Scientist: The target is a STAS/SEC14 domain-containing protein from Chloroflexota: MEWKIEYLADEKLLYIKTKGVLTKEEANSMLRDVVQAMGKYACQKQLVDHRDTVFELTILEYYERPDINKEIGMPYTWKIAMVFKELTENTRFMETVFRNRGYNFRQFDDIDEARAWVLGE

The starting nanobody, numbered sequentially along its chain, is: EVQLVESGGGLVQPGGSLTLSCAASGSLFNVIQYAWYRQAPGKKRELVAGISSGDGTLYMDSVKGRFTISRDNAKNSVYLQMNSLRAEDTAVYYCAAQERGRTTLAYWGQGTLVTVSS

The two are predicted to dock like this:
């Protein structure tokens, strides 16, 4: 599992590209890096590109994810667009869980739609 | 490859109980979780409960306190104990499994019908 983080200064947008197999511990490690980068650039918007990543998480691990993310340092002020190669029952469940906890979070299977949404008001 | 066969559906009165079974066969060592879904007529299929290989369980709010998911590894079976059944629990119930290295639930059973009616 690897990730690259790029701050797109013209758009005030953090872009995260991932590749490989995402497990619970990989998700924790990636989020620590994202929290640091969001703080460094005083950024509130992120586009997470998971199109080359397999999520190896159980339904319980998806359900727990927002609470773990809050503990690591994810604030409610972030606007998050997450892009997958394909939307599945699991990715839709994850979106629902995050939104039910009050996060401004949406999933997409089209990166141009995701970018337009996250940059929009 | 994994095969799942549900059983135990039927007609039950409101307030009654029913146990659904899901018999799993095939190459099960890579299965990381099982889940029960249901689909009422004219509605989208929805998650009911899940159980991981580490025995962690999750229940949707609509069934929490009434339904219990469990498994028996010796019998390669997953169960859904449904108590205090209501008319809104009427649906086709599906067992599903997720294999390691997959984002989606790749294996689904044929479904078993539960009807809650007087």

Colleague: Every structure here, and every gain, loss or lack of change, is computed rather than measured.

Scientist: What does Q33N/T103S do to the nanobody?

Colleague: This mutant is predicted to bind worse. In the starting binder, CDR1's Gln33 touches target Thr58 and Ile59 and hydrogen-bonds to the Ile59 backbone, while CDR3's Thr103 bonds to target Phe55 and Asn90. With both side chains smaller, the binder cannot be placed reliably, and neither edit can be singled out.

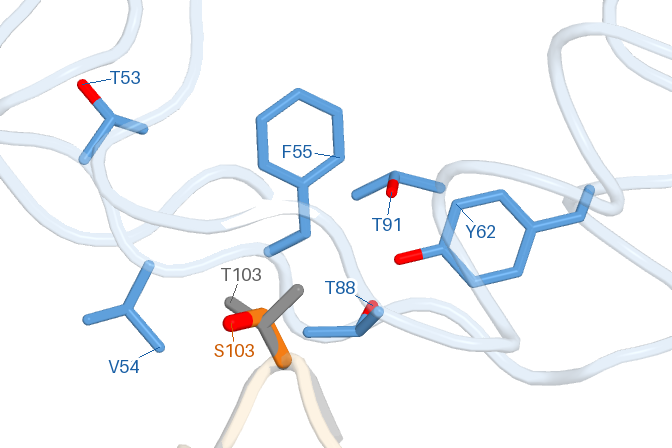
T103S, with the old side chain gray, the new one orange and target residues, including Phe55 and Thr88, blue. Each close-up shows one of several predicted models, with close polar atoms joined by dashes; the text counts only contacts that most of the models share.

Scientist: What about T104S?

Colleague: Predicted binding is much stronger, making this the best design so far. Serine, a methyl group smaller, keeps this CDR3 position's contact with target Thr88, and binder Ile32 now meets target Glu56. The loop may settle differently, though the contacts hardly explain so large a gain.

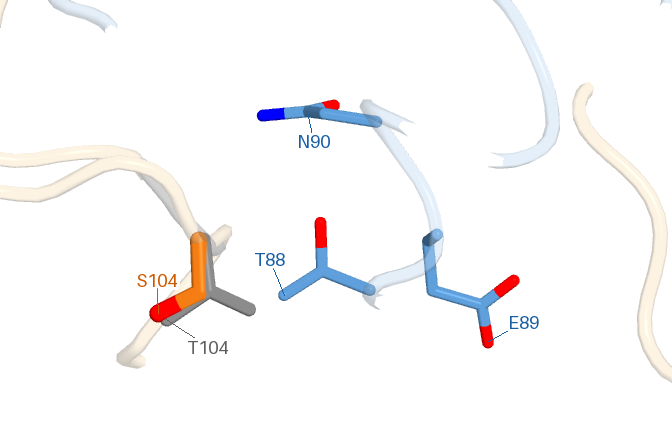
T104S beside target Thr88, Glu89 and Asn90.

Scientist: And A106G?

Colleague: It is predicted to be beneficial and is carried forward. Neither alanine nor glycine at this CDR3 position has a lasting contact with the target, so the effect may be indirect, perhaps through glycine's greater backbone freedom.

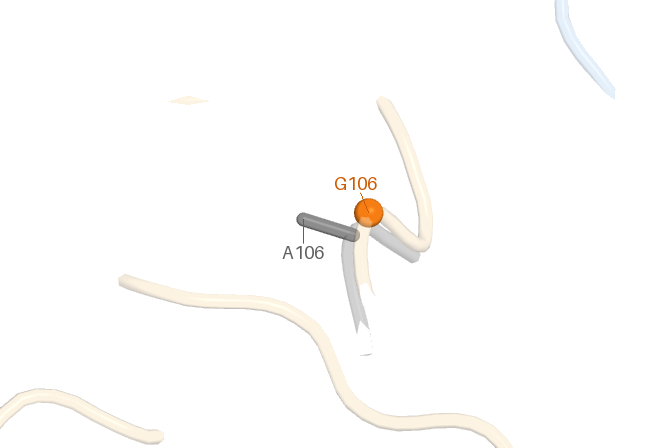
A106G, with no target residue near enough to draw.

Scientist: How does Q33M/S104N compare?

Colleague: It is far inferior by the score, with no dependable binding geometry. Methionine cannot reproduce Gln33's hydrogen bond to the target's Ile59 backbone, and asparagine adds bulk where Ser104 meets target Thr88. Either edit, or both, could be responsible.

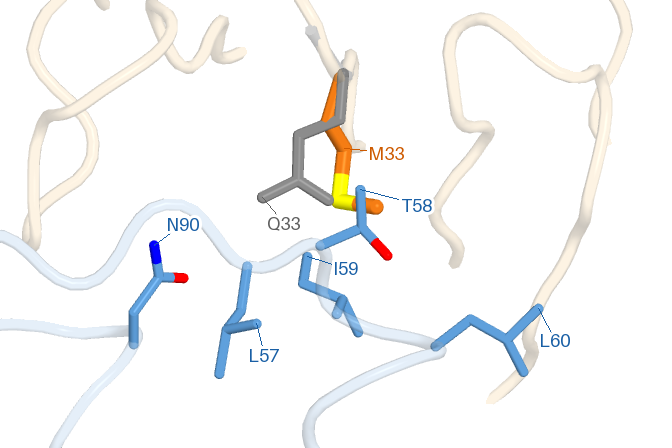
Q33M overlaid on the earlier design's pose, near target Thr58 and Ile59.

Scientist: What happens with Q33E?

Colleague: It is predicted to destabilize the complex greatly, and the binder's position becomes uncertain. Glutamate has glutamine's reach, but trades the amide for a negative charge. That suggests the target backbone at Ile59 needs a hydrogen-bond donor, or tolerates a nearby carboxylate poorly.

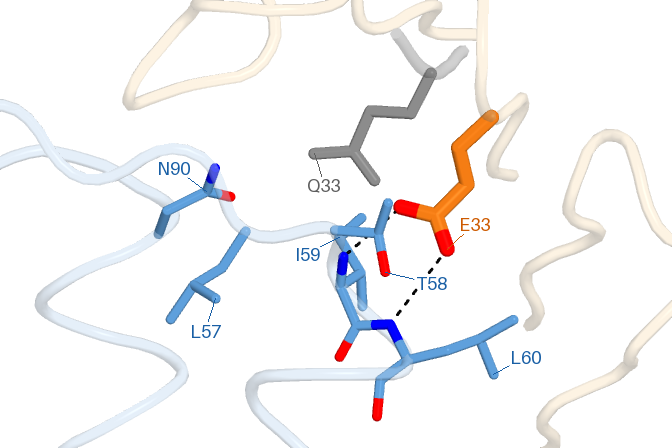
Q33E near target Leu57, Thr58, Ile59 and Leu60.

Scientist: And R100Y, in CDR3?

Colleague: Predicted binding is weaker. Binder Arg100 lies against target Glu56 and forms a salt bridge with it, whereas tyrosine keeps only the packing. Losing a positive charge beside this acidic residue is the likely cost.

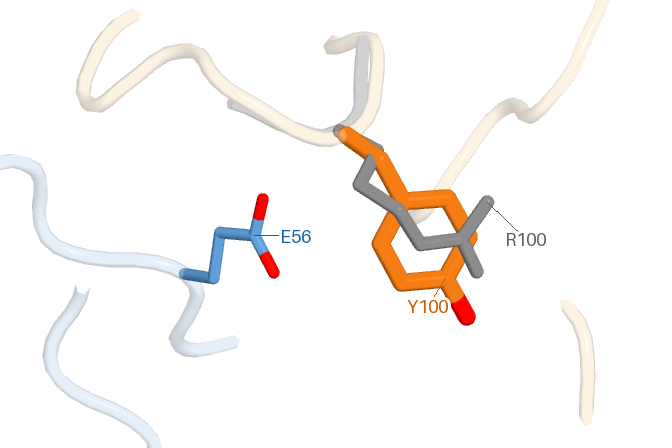
R100Y beside target Glu56.

Scientist: What does Q33W give?

Colleague: The mutant is predicted to bind far worse. No trustworthy arrangement emerges, so its contacts are unknown. The rigid indole is probably unable to fit where glutamine slips alongside target Thr58 to reach the Ile59 backbone.

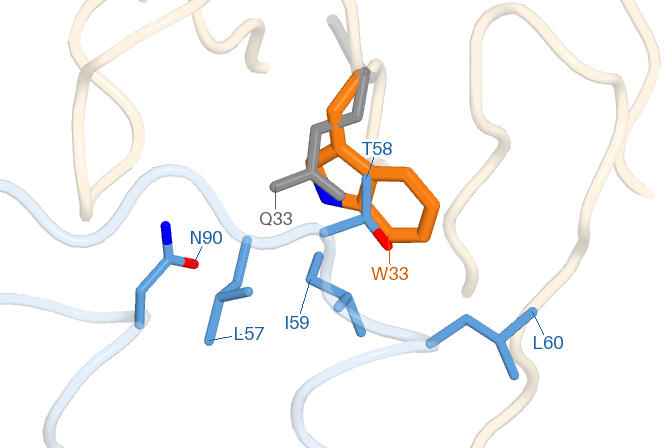
Q33W superimposed on the earlier design's pose, near target Thr58 and Ile59.

Scientist: How about T103Y?

Colleague: It is predicted to be strongly deleterious, leaving the binder's placement unresolved. Binder Thr103 rests against target Phe55 and bonds to its backbone, while its own backbone bonds to target Asn90. Tyrosine also has a hydroxyl, but carries it beyond a large ring, presumably too far out to serve.

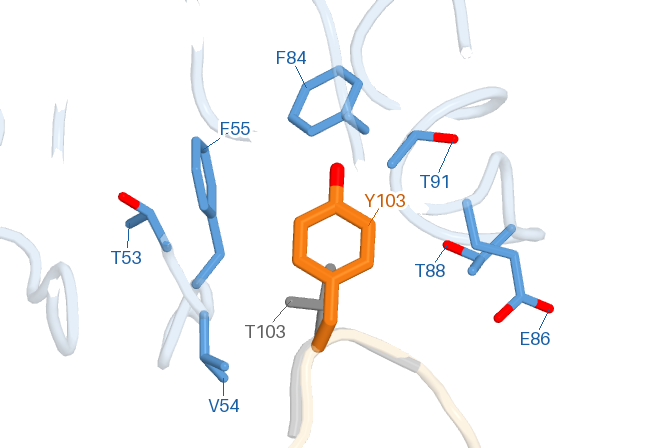
T103Y among target Phe55, Phe84, Thr88 and Thr91.

Scientist: What comes of R100K/G101R?

Colleague: The pair is predicted to be neutral and is not kept. Lys100 still touches target Glu56, without the salt bridge, and Arg101 preserves glycine's backbone hydrogen bond to the same residue. Positive charge nearby may be enough, although one edit could be offsetting the other.

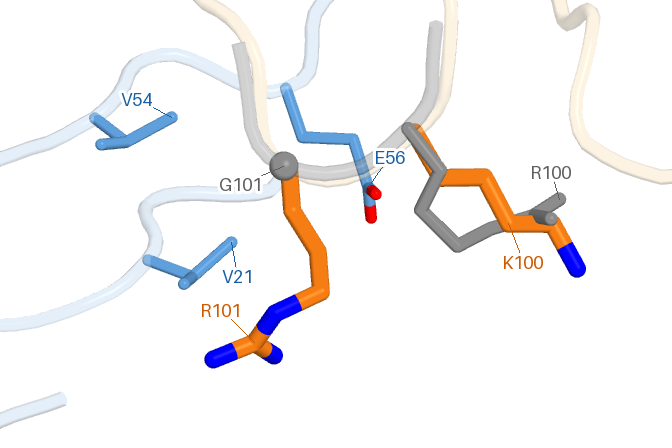
R100K/G101R with target Val21, Val54 and Glu56.

Scientist: And Q98L?

Colleague: Predicted binding is much weaker. Gln98, in the binder's CDR3, hydrogen-bonds to Asn90 on a target helix. Leucine has no polar group to offer it, which may be why the mutant finds no well-defined placement.

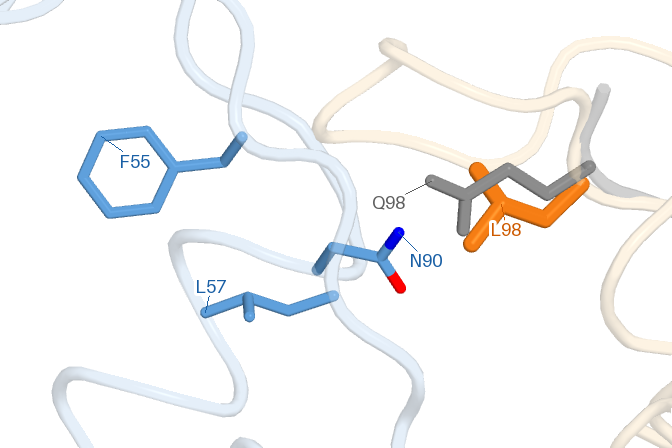
Q98L laid onto the earlier design's pose, near target Phe55, Leu57 and Asn90.

Scientist: How does A35V/T103S fare?

Colleague: It is superior by the score and becomes the best design so far. In CDR1, Ala35 only grazes target Ile59, whereas valine sits against it, and binder Gln33 gives up its packing there while keeping its hydrogen bond. Ser103 retains threonine's contacts with target Phe55 and Asn90. Better hydrophobic filling by valine is plausible, but the two edits cannot be credited separately.

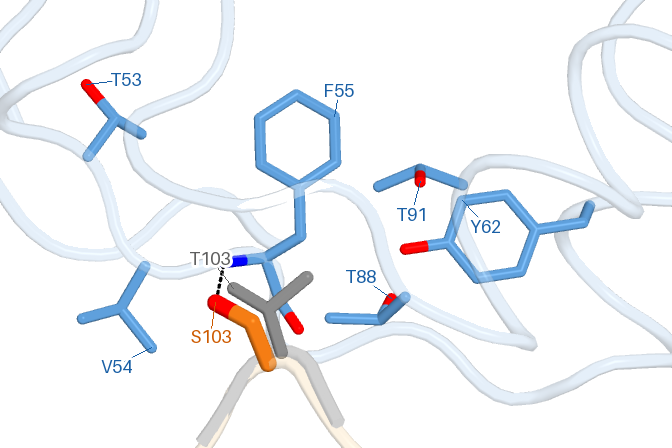
T103S near target Val54, Phe55, Thr88 and Thr91.

Scientist: From there, what does V35F/Q98L do?

Colleague: It is predicted to destabilize the complex severely, and no reliable model of the interface results. Binder Gln98 now bonds to both the target's Phe55 backbone and Asn90, which leucine's side chain cannot do. Phenylalanine may crowd target Ile59, but Q98L is already costly alone, so that remains uncertain.

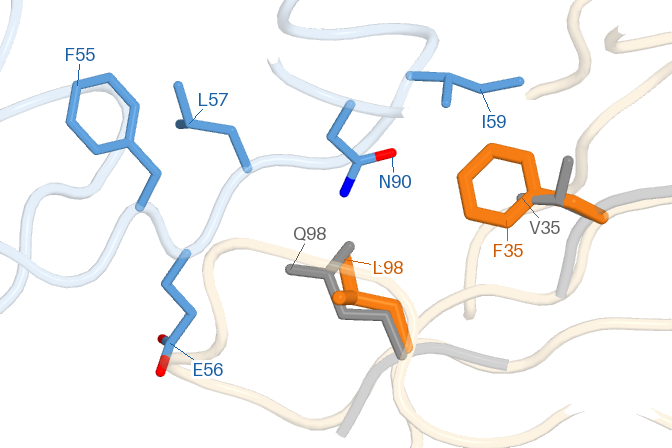
V35F/Q98L overlaid on the earlier design's pose, with target Phe55, Ile59 and Asn90.

Scientist: What is the effect of S103I?

Colleague: This mutant is far inferior by the score. Isoleucine touches target Phe55, Phe84 and Thr91 and keeps the main-chain bond to target Asn90, but the bond to the Phe55 backbone disappears, as does binder Ile32's contact with target Glu56. Extra packing apparently cannot replace a well-placed hydroxyl.

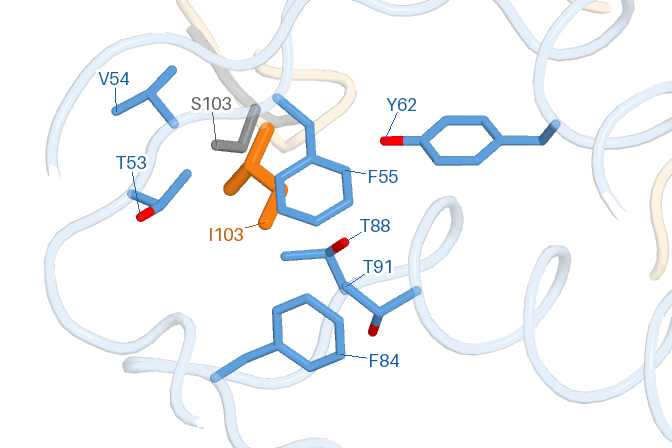
S103I among target Phe55, Phe84, Thr88 and Thr91.

Scientist: What about Q33N by itself?

Colleague: It is predicted to bind far worse. Asn33 touches target Thr58 and Ile59 but loses the backbone hydrogen bond. Binder Gln98 gains a bond to the target's Leu57 backbone, while binder Ile32 leaves target Glu56. Asparagine is one methylene shorter than glutamine, so this position appears to need both the amide and its reach.

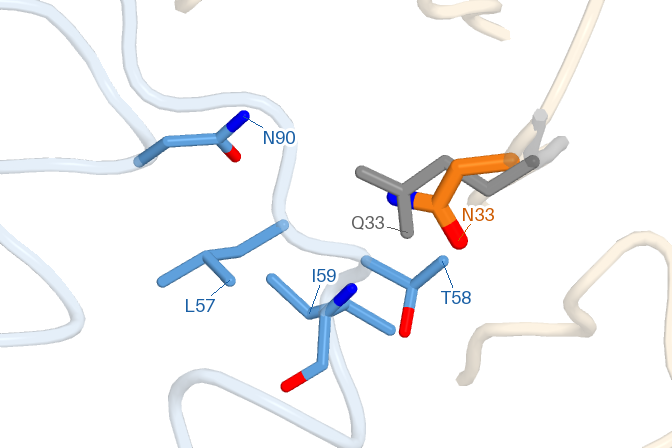
Q33N beside target Leu57, Thr58, Ile59 and Asn90.

Scientist: And G101M?

Colleague: Predicted binding is about the same, so glycine stays. Methionine keeps the backbone bond to target Glu56 and adds a contact with target Val21, to no evident benefit. As with arginine, the main chain seems to do the work here.

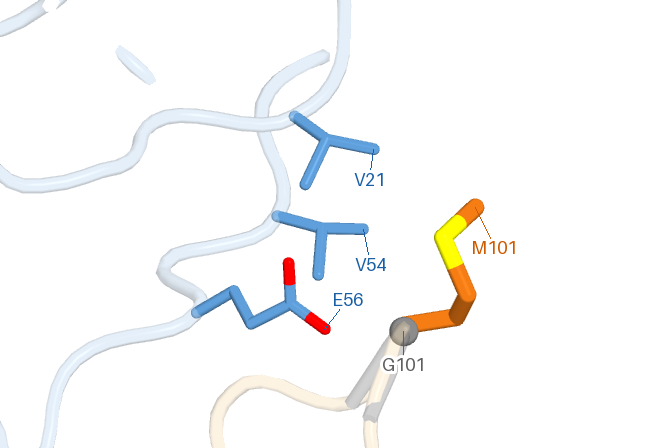
G101M with target Val21, Val54 and Glu56.

Scientist: How does Q98L alone fare now that the binder has Val35 and Ser103?

Colleague: It is again predicted to be strongly deleterious, with no credible pose. Leucine removes the amide that links the target's Phe55 backbone and Asn90, and the newer edits do not make up for it.

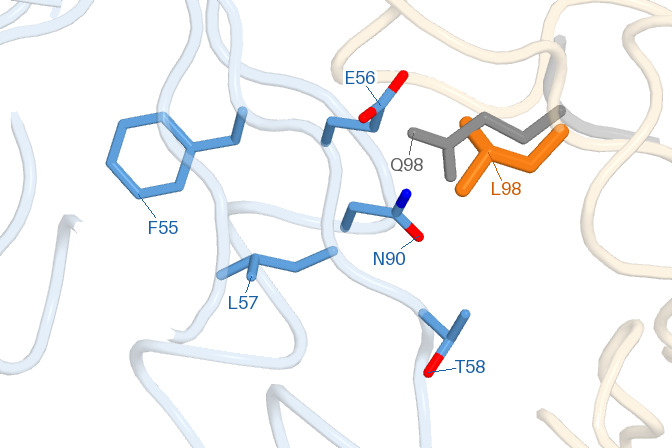
Q98L near target Phe55, Leu57 and Asn90.

Scientist: What does R100L do?

Colleague: The mutant is predicted to bind worse. In the best design so far, Arg100 touches target Glu56 without a salt bridge, and leucine does likewise, so the contacts do not explain the loss. A looser attraction between opposite charges would fit the tyrosine, lysine and leucine results.

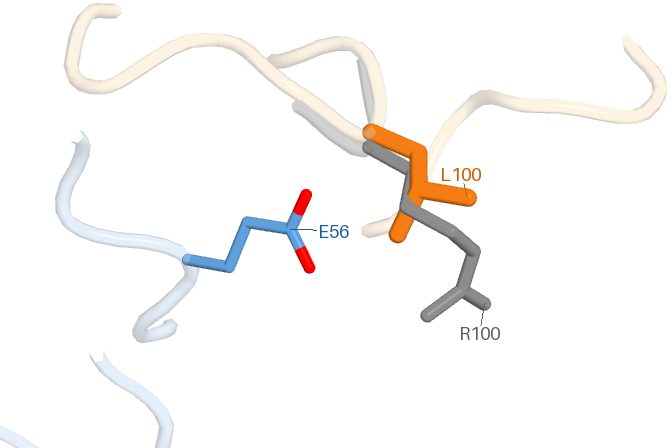
R100L beside target Glu56.

Scientist: And S103L/L105H?

Colleague: Predicted binding is much weaker. Leu103 lies against target Phe55, Thr88 and Thr91 and keeps its main-chain bond to target Asn90, but loses the bond to the Phe55 backbone. Further along CDR3, Leu105 only brushes target Glu89 and Asn90, while histidine contacts Asn90 and hydrogen-bonds to it. The missing hydroxyl is a likely cause, as with S103I, though histidine's own effect is unknown.

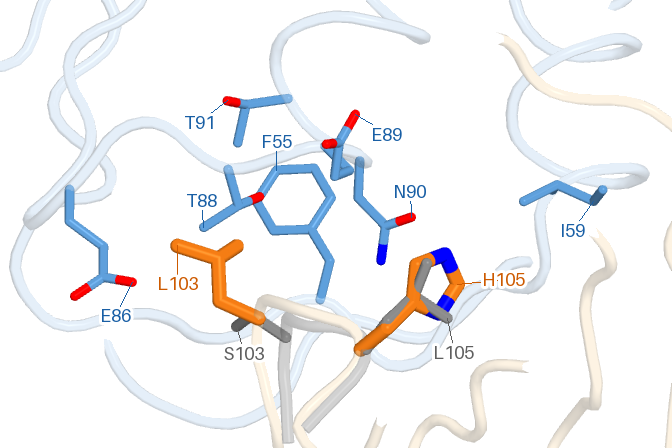
S103L/L105H with target Phe55, Thr88, Glu89, Asn90 and Thr91.

Scientist: Which design is best overall?

Colleague: It is A35V/T103S/T104S/A106G, which has a confidently modelled interface and is predicted to bind far better than the start: EVQLVESGGGLVQPGGSLTLSCAASGSLFNVIQYVWYRQAPGKKRELVAGISSGDGTLYMDSVKGRFTISRDNAKNSVYLQMNSLRAEDTAVYYCAAQERGRSSLGYWGQGTLVTVSS

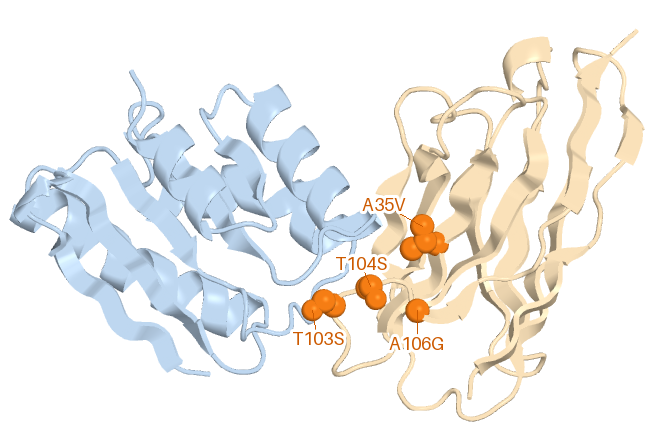
The whole final complex, with the target pale blue, the binder pale orange and the side chains that differ from the start as orange spheres.

Scientist: What does this target want from a binder?

Colleague: The predictions favor precisely placed hydrogen bonds to the target's backbone. Binder Gln33 reaches target Ile59, binder Gln98 links target Phe55 and Asn90, and a small hydroxyl residue at binder position 103, serine or threonine, also bonds to Phe55.

Around these bonds, binder Val35, Leu47, Leu58 and Met60 cover the target's helical patch of Ile59, Leu60, Tyr63 and Phe93. Framework Tyr37, Arg45 and Trp108 meet target Glu89, with Arg45 forming a salt bridge. Of these positions only 35 is varied, and never alone.

In CDR3, the predictions favor a positive charge at 100 near target Glu56, serine at 104 and glycine at 106, while 101 tolerates larger side chains. They disfavor shortening, charging or enlarging Gln33, replacing Gln98 with leucine, and putting bulky or hydrophobic residues at 103, even where these add packing.